Designing a nanobody against a bacterial cupin

A proline in a loop of the target, a bacterial cupin domain-containing protein, lies against three side chains of the starting nanobody. All binding outcomes and structures here come from computation, and none has been measured.

Target: MSAGGQAQFHSQSGLPRGWTRSDLSRWYRTPQPELGRRLIIARNPATHGARQTSQEASVTDTTNPPAQGQILRPSELPTISRAKGVVTQPLVHSDRGSTSLTIGISTFQPGAVIPLHTHNVEEAITILEGEAIAIMNGQETTVRPYDTTFVPPGVPHHFRNDSSSEMRFLWTYGGAHVTRTYVETGQTVEHLSREDRRIAGAPDA

Starting nanobody: QVQLVESGGGLVQAGGSLRLSCAASGSLFRILSRGWYRQAPGKQRELVAAIYVFDYIIYADSVKGRFTLSRDNAKNTVYLQMNSLKPEDTAVYYCNVNIGDSYWGQGTQVTVSS

Co-folded model of the target and the binder:
């Protein structure tokens, strides 16, 4: 690292640095050919707000049926304005029946920033594209694709895009009920509520 | 359920000092932050000083060097020492404790006269 470069994600053989093929057999077994069905989520029209509508395909029984998995494709899901220069696509959330996770993808335009805040649950954010400045507990760090921040509950943090290109990240919260407390005012709001977006400067909030 | 008891507000002349206290009691699972906010009439509530995890303290620019936040963990109490008070420090001061849910005190008036 200090000698001028980041560690490679994989060795020249396509394996993670320091791994051999025998090391991989424990976790990376040869995949079976997949013949399973895919659960197709019907595309919802973009309406507004943070939540996808209840137009999901194939769920017709409202009594406690066995849960089935879902494939969530961002190209088929609505986006919302999260803040000035920031849009987001919720993927996993309580409206889809999640009880333990809230997940989505946000895109930051150059110069975009989210105000300093904390959450009631753990946050993990993985950079997917571009780079950002992560500010956590007063410390700034440049983060790049596949770098992941872990932010415990109550840690003041935010991100900004100081680069000249878009930045995208995957955000994950360890809970289905997520709040944001903005440090400047102490105001606590529900994640992606109208008030959350208004405080952050979303143009349509 | 968390209960907050604030004390120490009052009337003071410019240049004077006050010490605010906030004692927390009740179901204190894990304190994520505690501190003080203030609201002057017609203005939005603003941070004064708060302590976060690992003793990271944030002060509003307007109070840096004049106010000092401290705590007594044995008493679950946070203190705000306010020195060199100015008329623009006049506001209702609110204690805040966050344990995942956020709790607010009833507020204590601080009035700084010329």
């Amino acid at each position: 690292m200090s000698a001028g470069g980041q560690a490679q994600f994989h060795s020249q053989s396509g394996l993670p640095r320091g791994w051999t093929r025998s090391d991989l057999s424990r976790w990376y077994r040869t995949p079976q050919p997949e013949l399973g069905r895919r659960l197709i989520i019907a595309r919802n029209p973009a309406t507004h707000g943070a939540r996808q509508t209840s137009q999901e395909a194939s769920v017709t029984d409202t009594t406690n049926p066995p849960a089935q998995g879902q494939i969530l494709r961002p190209s088929e899901l609505p986006t919302i304005s999260r803040a000035k220069g920031v849009v987001t696509q919720p993927l996993v959330h309580s409206d889809r029946g999640s009880t333990s996770l809230t997940i989505g993808i946000s895109t930051f335009q150059p110069g975009a920033v989210i105000p300093l805040h904390t959450h009631n649950v753990e946050e993990a954010i993985t950079i997917l594209e571009g780079e950002a400045i992560a500010i956590m507990n007063g410390q700034e760090t440049t983060v790049r694709p596949y770098d992941t921040t872990f932010v415990p509950p109550g840690v003041p943090h935010h991100f900004r895009n100081d680069s000249s290109s878009e930045m995208r990240f995957l955000w994950t919260y360890g809970g289905a009920h997520v709040t944001r407390t903005y440090v400047e005012t102490g105001q606590t709001v529900e994640h992606l509520s109208r008030e959350d977006r208004r405080i952050a400067g979303a143009p349509d909030a | 359920q968390v209960q907050l008891v604030e004390s120490g507000g009052g009337l003071v002349q410019a240049g004077g000092s006050l010490r605010l206290s906030c004692a927390a009691s009740g179901s204190l699972f894990r304190i994520l932050s505690r501190g003080w906010y203030r609201q002057a009439p017609g203005k939005q509530r603003e941070l004064v000083a708060a302590i976060y995890v690992f003793d990271y303290i944030i002060y509003a620019d307007s109070v840096k060097g004049r106010f000092t936040l401290s705590r007594d963990n044995a008493k679950n109490t946070v203190y705000l020492q306010m020195n060199s008070l100015k008329p623009e420090d006049t506001a209702v001061y609110y204690c805040n404790v966050n344990i995942g849910d956020s709790y607010w005190g009833q507020g204590t008036q601080v009035t700084v006269s010329s």

Numbering runs sequentially along each chain, not by an antibody scheme. The proline is target P156, and the binder's CDR2 meets it with Y52, Y56 and I58, while the binder's framework holds target V183 to G186. Each design is made from the baseline, the best so far, and compared with it.

1. Binder Y52 rests on target T118, P156 and V183, I58 leans on P156, and G100 grazes target N120. What happens with Y52W, I58E and G100D? The modelled interaction gets much weaker. The binder sits differently, with E58 forming a salt bridge to target R194, while W52 and D100 find no lasting partner. One ion pair seems a poor trade for the packing around the proline.

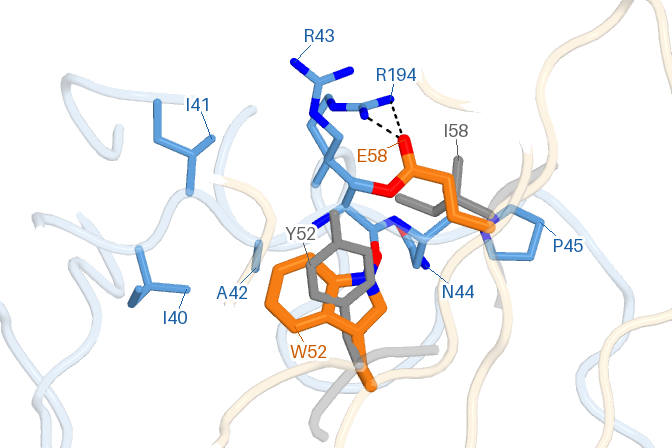
Y52W and I58E near target R43 and R194, with the old binder laid onto the new pose, old side chains gray, new ones orange and target residues blue. Here and below, any dashes link polar atoms that lie close in one sampled model; the text counts only contacts that most of the models share.

2. How does Y52H alone do in the tyrosine's place against target T118, P156 and V183? It brings a large predicted loss, and the binder cannot be placed reliably. Histidine's smaller, more polar ring probably covers this mostly nonpolar patch poorly.

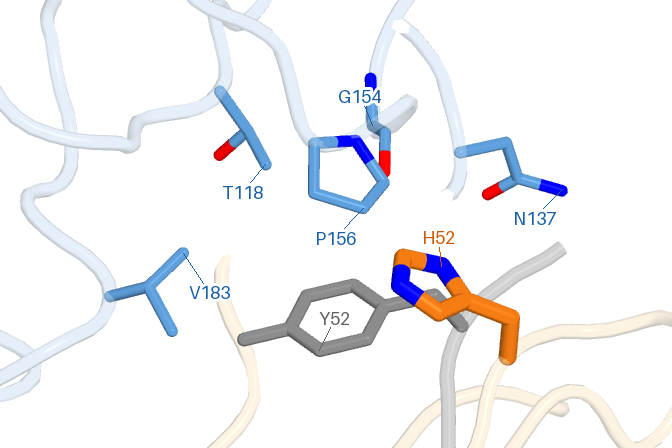
Y52H, laid onto the earlier pose, with target T118, P156 and V183.

3. Binder L32 covers target P153 and G154, V53 touches target V155 and hydrogen-bonds through its backbone to N137, and F54 brushes N137. What of L32T, V53I and F54L? This design comes out behind in the prediction. I53 and L54 keep the old contacts, but T32 reaches only G154, and in the shifted pose Y52 leaves target T118. Thinner packing may be the cost.

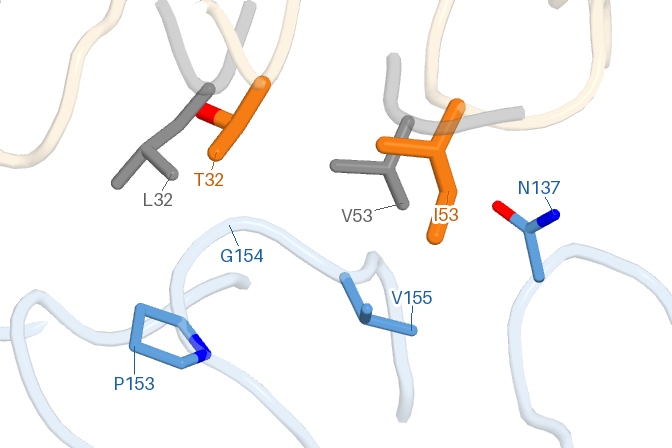
V53I and L32T beside target N137, P153, G154 and V155.

4. Suppose Y52I and I58V shrink two of the side chains on target P156: which way does the prediction go? The modelled interaction gets weaker. The binder adopts another pose, with I52 on target P78 and I80, and V58 lacking steady contact. The smaller pair may be unable to hold the original site.

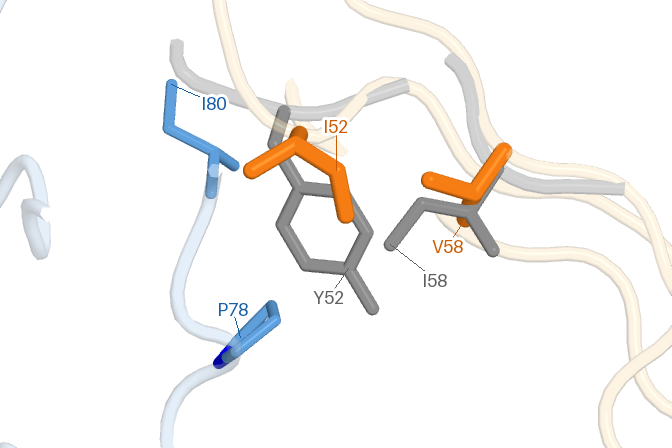
Y52I and I58V with target P78 and I80, the old binder laid onto the new pose.

5. What about L32I, at the contact with target P153 and G154, together with Y52L, at the patch around target P156? The pair is expected to hurt badly, and no dependable pose emerges. Hydrophobicity alone may not replace a flat ring, though L32I could share the blame.

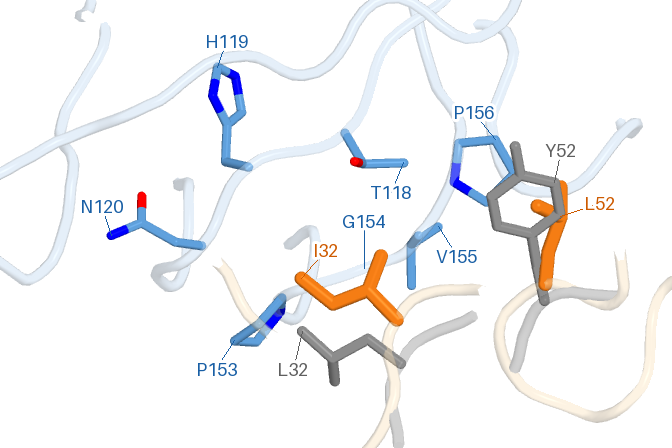
Y52L and L32I, laid onto the earlier pose, near target T118, P153 and P156.

6. What follows if L32A trims the leucine lying on target P153 and G154? There is a predicted gain, and this becomes the baseline. A32 only skims G154, but binder V53 now packs against G154, F54 reaches target P152, and Y37 hydrogen-bonds to the backbone of target G186. Binder Y56 gives up packing on target G138. The extra room probably lets the neighbours settle.

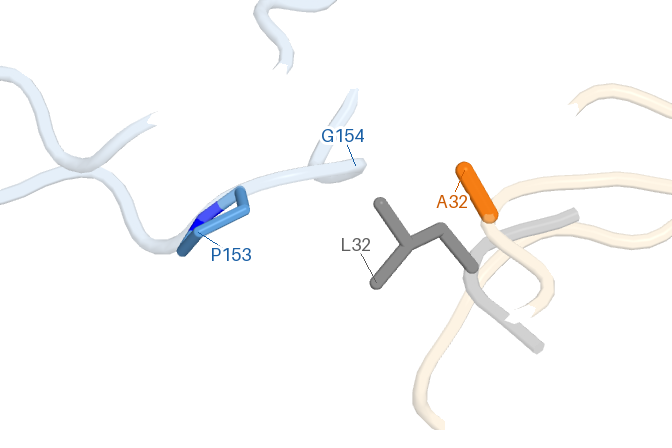
L32A next to target P153 and G154.

7. Binder F54 now lies on target P152 and V155, and N98 hydrogen-bonds to target T181 and T188. How do F54V and N98L fare? They are predicted to destabilize the complex greatly. V54 merely grazes target N137, L98 rests on T181, and binder G100 loses its backbone bond to target T179. Leucine's side chain cannot hydrogen-bond and valine has less reach than phenylalanine, so both may contribute.

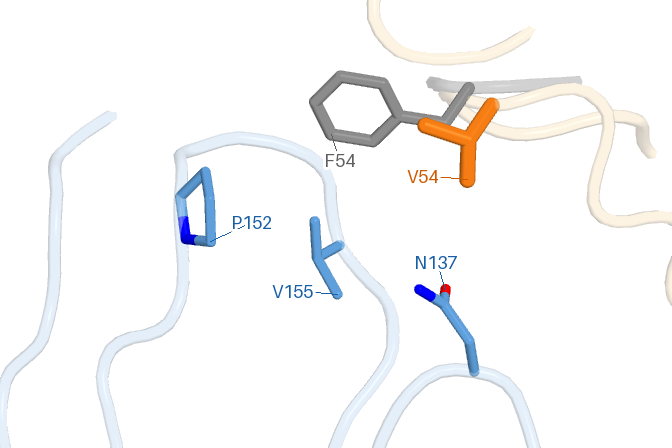
F54V with target N137, P152 and V155.

8. Binder Y56 hydrogen-bonds to the backbone of target N137 and G138 and shares P156 with Y52. What do Y52F and Y56N bring? The design falls far behind in the prediction, without a trustworthy pose. Asparagine may be too short to do both of Y56's jobs, although the changes are not separated here.

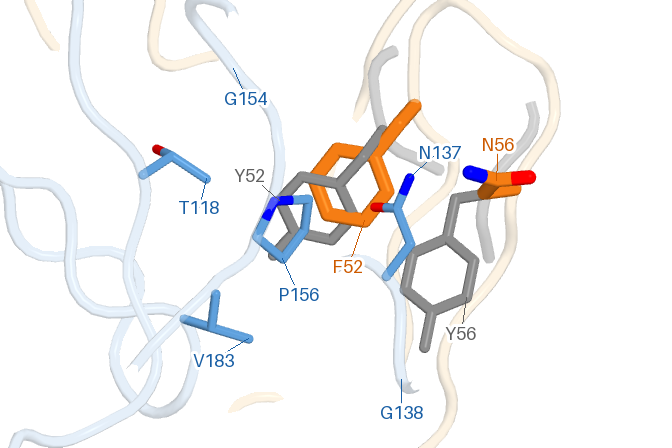
Y52F and Y56N, laid onto the earlier pose, with target N137, G138 and P156.

9. In the binder's CDR3, N98 bonds to target T181 and T188, D101 brushes T188, and S102 bonds to T188 and the target's G186 backbone. Where do N98T, D101Y and S102L lead? To a large predicted loss, with the binder's placement uncertain. Disrupted hydrogen bonding along the target strand is a plausible cause.

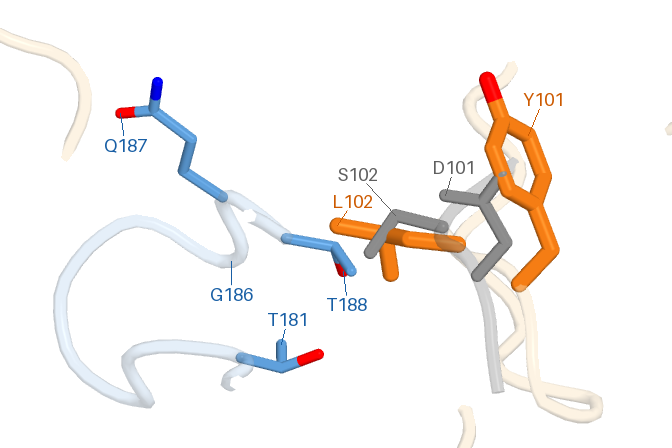
S102L and D101Y, laid onto the earlier pose, near target T181, G186 and T188.

10. Binder F29 and R34 have no regular target partner, while Y52 covers target T118, P156 and V183. What comes of F29P, R34M and Y52F? The modelled interaction gets stronger, and all three enter the baseline. F52 keeps the same packing, so the hydroxyl appears dispensable, and P29 and M34 make no steady contact. As the pose shifts, binder I31 and N98 gain packing on target P153 and T181 respectively, while F54 leaves target P152 and Y56 loses its bond to target N137. These contacts do not reveal which change is responsible.

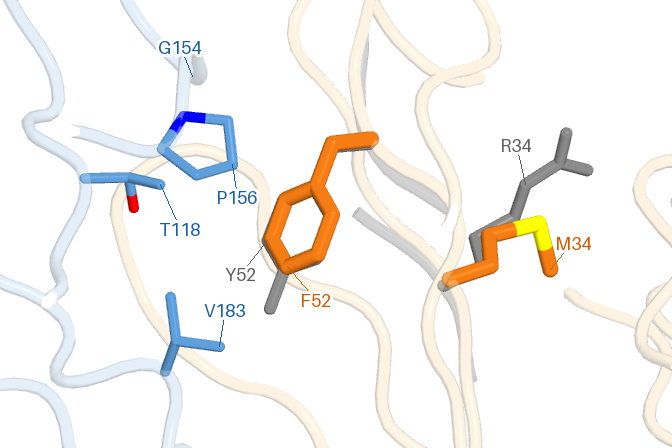
Y52F and R34M with target T118, P156 and V183.

11. Binder F52, Y56 and I58 all touch target P156, and Y56 also bonds to the target's G138 backbone. How does the complex respond to F52Y, Y56R and I58L? The predicted loss is large. The pose moves: Y52 keeps only P156, R56 lies on target N137 and G138, and L58 skims target L116 and V183. Since tyrosine serves at 52 in earlier baselines, the other two leaving the proline seems the likelier cause.

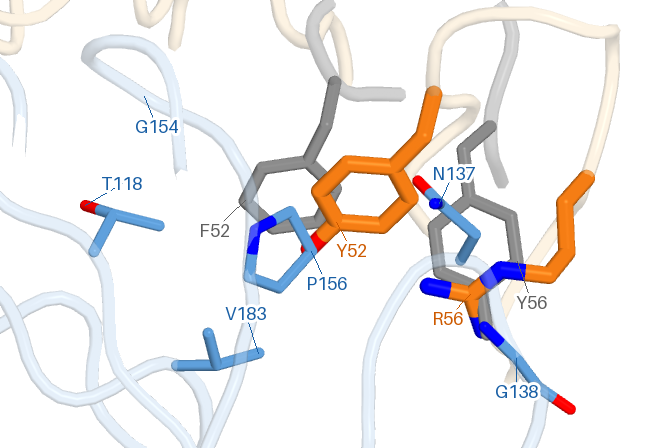
F52Y and Y56R beside target N137, G138 and P156.

12. What if F52N puts an amide where the ring meets target T118, P156 and V183? It is expected to hurt greatly. In a shifted pose, N52 hydrogen-bonds to target N137 and other bonds appear, but binder I31 and V53 lose their packing along target P153 to V155. New polar contacts apparently cannot repay the lost nonpolar ones.

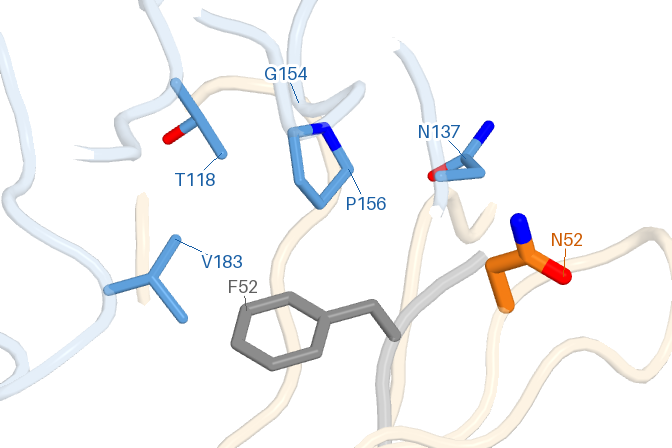
F52N with target T118, N137, P156 and V183.

13. Binder I31 touches target P153, the G100 backbone bonds to target T179, and S102 bonds to target G186 and T188. What do I31F, G100S and S102L do? The modelled interaction gets far weaker, and no convincing pose is found. Losing the serine hydroxyl at 102 is one suspect, and crowding at 31 or 100 is another.

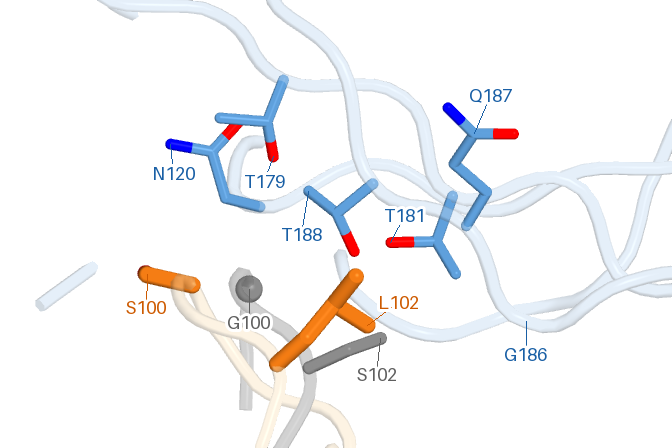
S102L and G100S, laid onto the earlier pose, with target T179, G186 and T188.

14. And G100R by itself, at the glycine bonded to target T179? It is predicted to destabilize the complex. The arginine only brushes target N120, H177, T179 and T188. The pose shifts, and despite some new contacts, binder L47 loses target E184 and N98 loses its bond to target T181. A long side chain probably hinders the close approach that glycine allows.

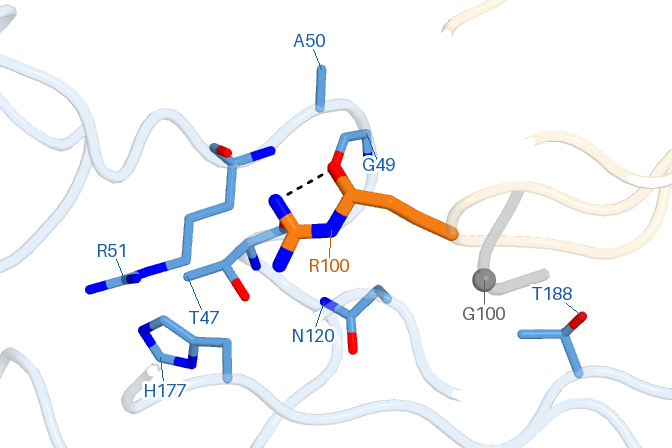
G100R near target N120, H177 and T188, the old binder laid onto the new pose.

15. Binder I31 rests on target P153, while A32 now has no steady partner. What is the effect of I31V and A32L? The design comes out ahead in the prediction and becomes the baseline. V31 lets go, and L32 covers target P153 and G154. Binder F54 regains target P152 and Y56 its bond to target N137, though N98 loses packing on target T181 and S102 a backbone bond to target T188. Removing this leucine is favored in design 6, so its value seems to depend on its surroundings.

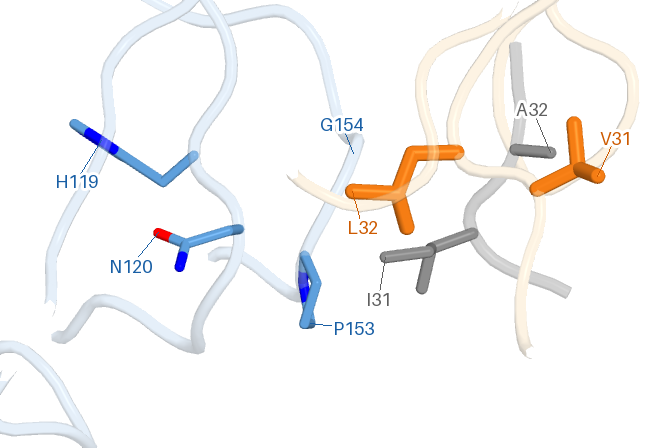
A32L and I31V beside target P153 and G154.

16. Binder R30 lies on target P153, I58 on target P156, and N98 bonds to target T181 and T188. How do R30F, I58L and N98D compare? They come out far behind in the prediction. F30 has no lasting contact, L58 only grazes target L116 and V183, D98 keeps just the T181 bond, and binder L47 stops packing on target E184. Each change sheds a contact, so the cost may be shared.

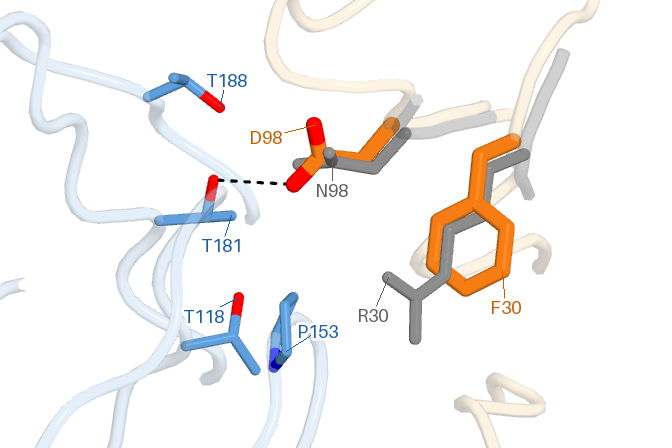
N98D and R30F with target P153, T181 and T188.

The best overall is design 15, which carries F29P, I31V, R34M and Y52F, with leucine restored at 32. It comes out far ahead of the start in the prediction, and its interface is modelled with confidence.

Final nanobody: QVQLVESGGGLVQAGGSLRLSCAASGSLPRVLSMGWYRQAPGKQRELVAAIFVFDYIIYADSVKGRFTLSRDNAKNTVYLQMNSLKPEDTAVYYCNVNIGDSYWGQGTQVTVSS

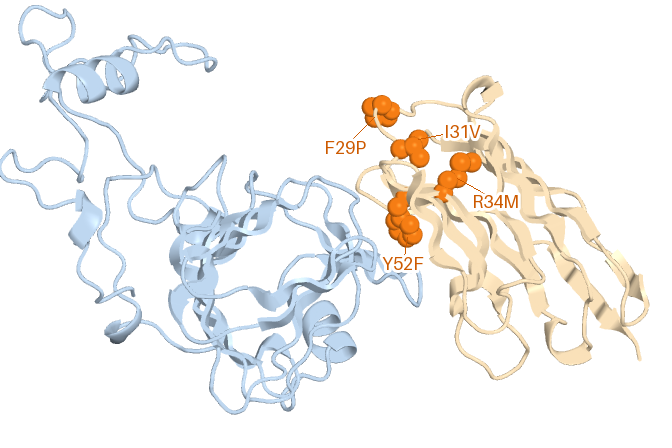
The whole final complex, with the target pale blue, the binder pale orange and the side chains that differ from the start as orange spheres.

What, then, does this target want? The predictions favor surrounding target P156 with a six-membered aromatic ring at binder position 52, an isoleucine at 58, and a tyrosine at 56 that also bonds to the backbone of target N137 and G138. Along target P152 to V155 they favor nonpolar packing from binder L32, V53 and F54, joined by R30, with the best size at 32 depending on context.

Toward target T179, T181 and T188, they favor small hydrogen-bonding partners: binder N98, S102 and the backbone of G100. Framework residues Y37, R45, L47 and W104 hold target V183 to G186, though no design varies them.

The clearest things to avoid, each predicted to hurt by itself, are histidine or asparagine at 52 and arginine at 100. Tryptophan or aliphatic residues at 52, and the replacements tried at 54, 56, 58, 98 and 102, also look unfavorable in the predictions, but that evidence comes only from combined changes.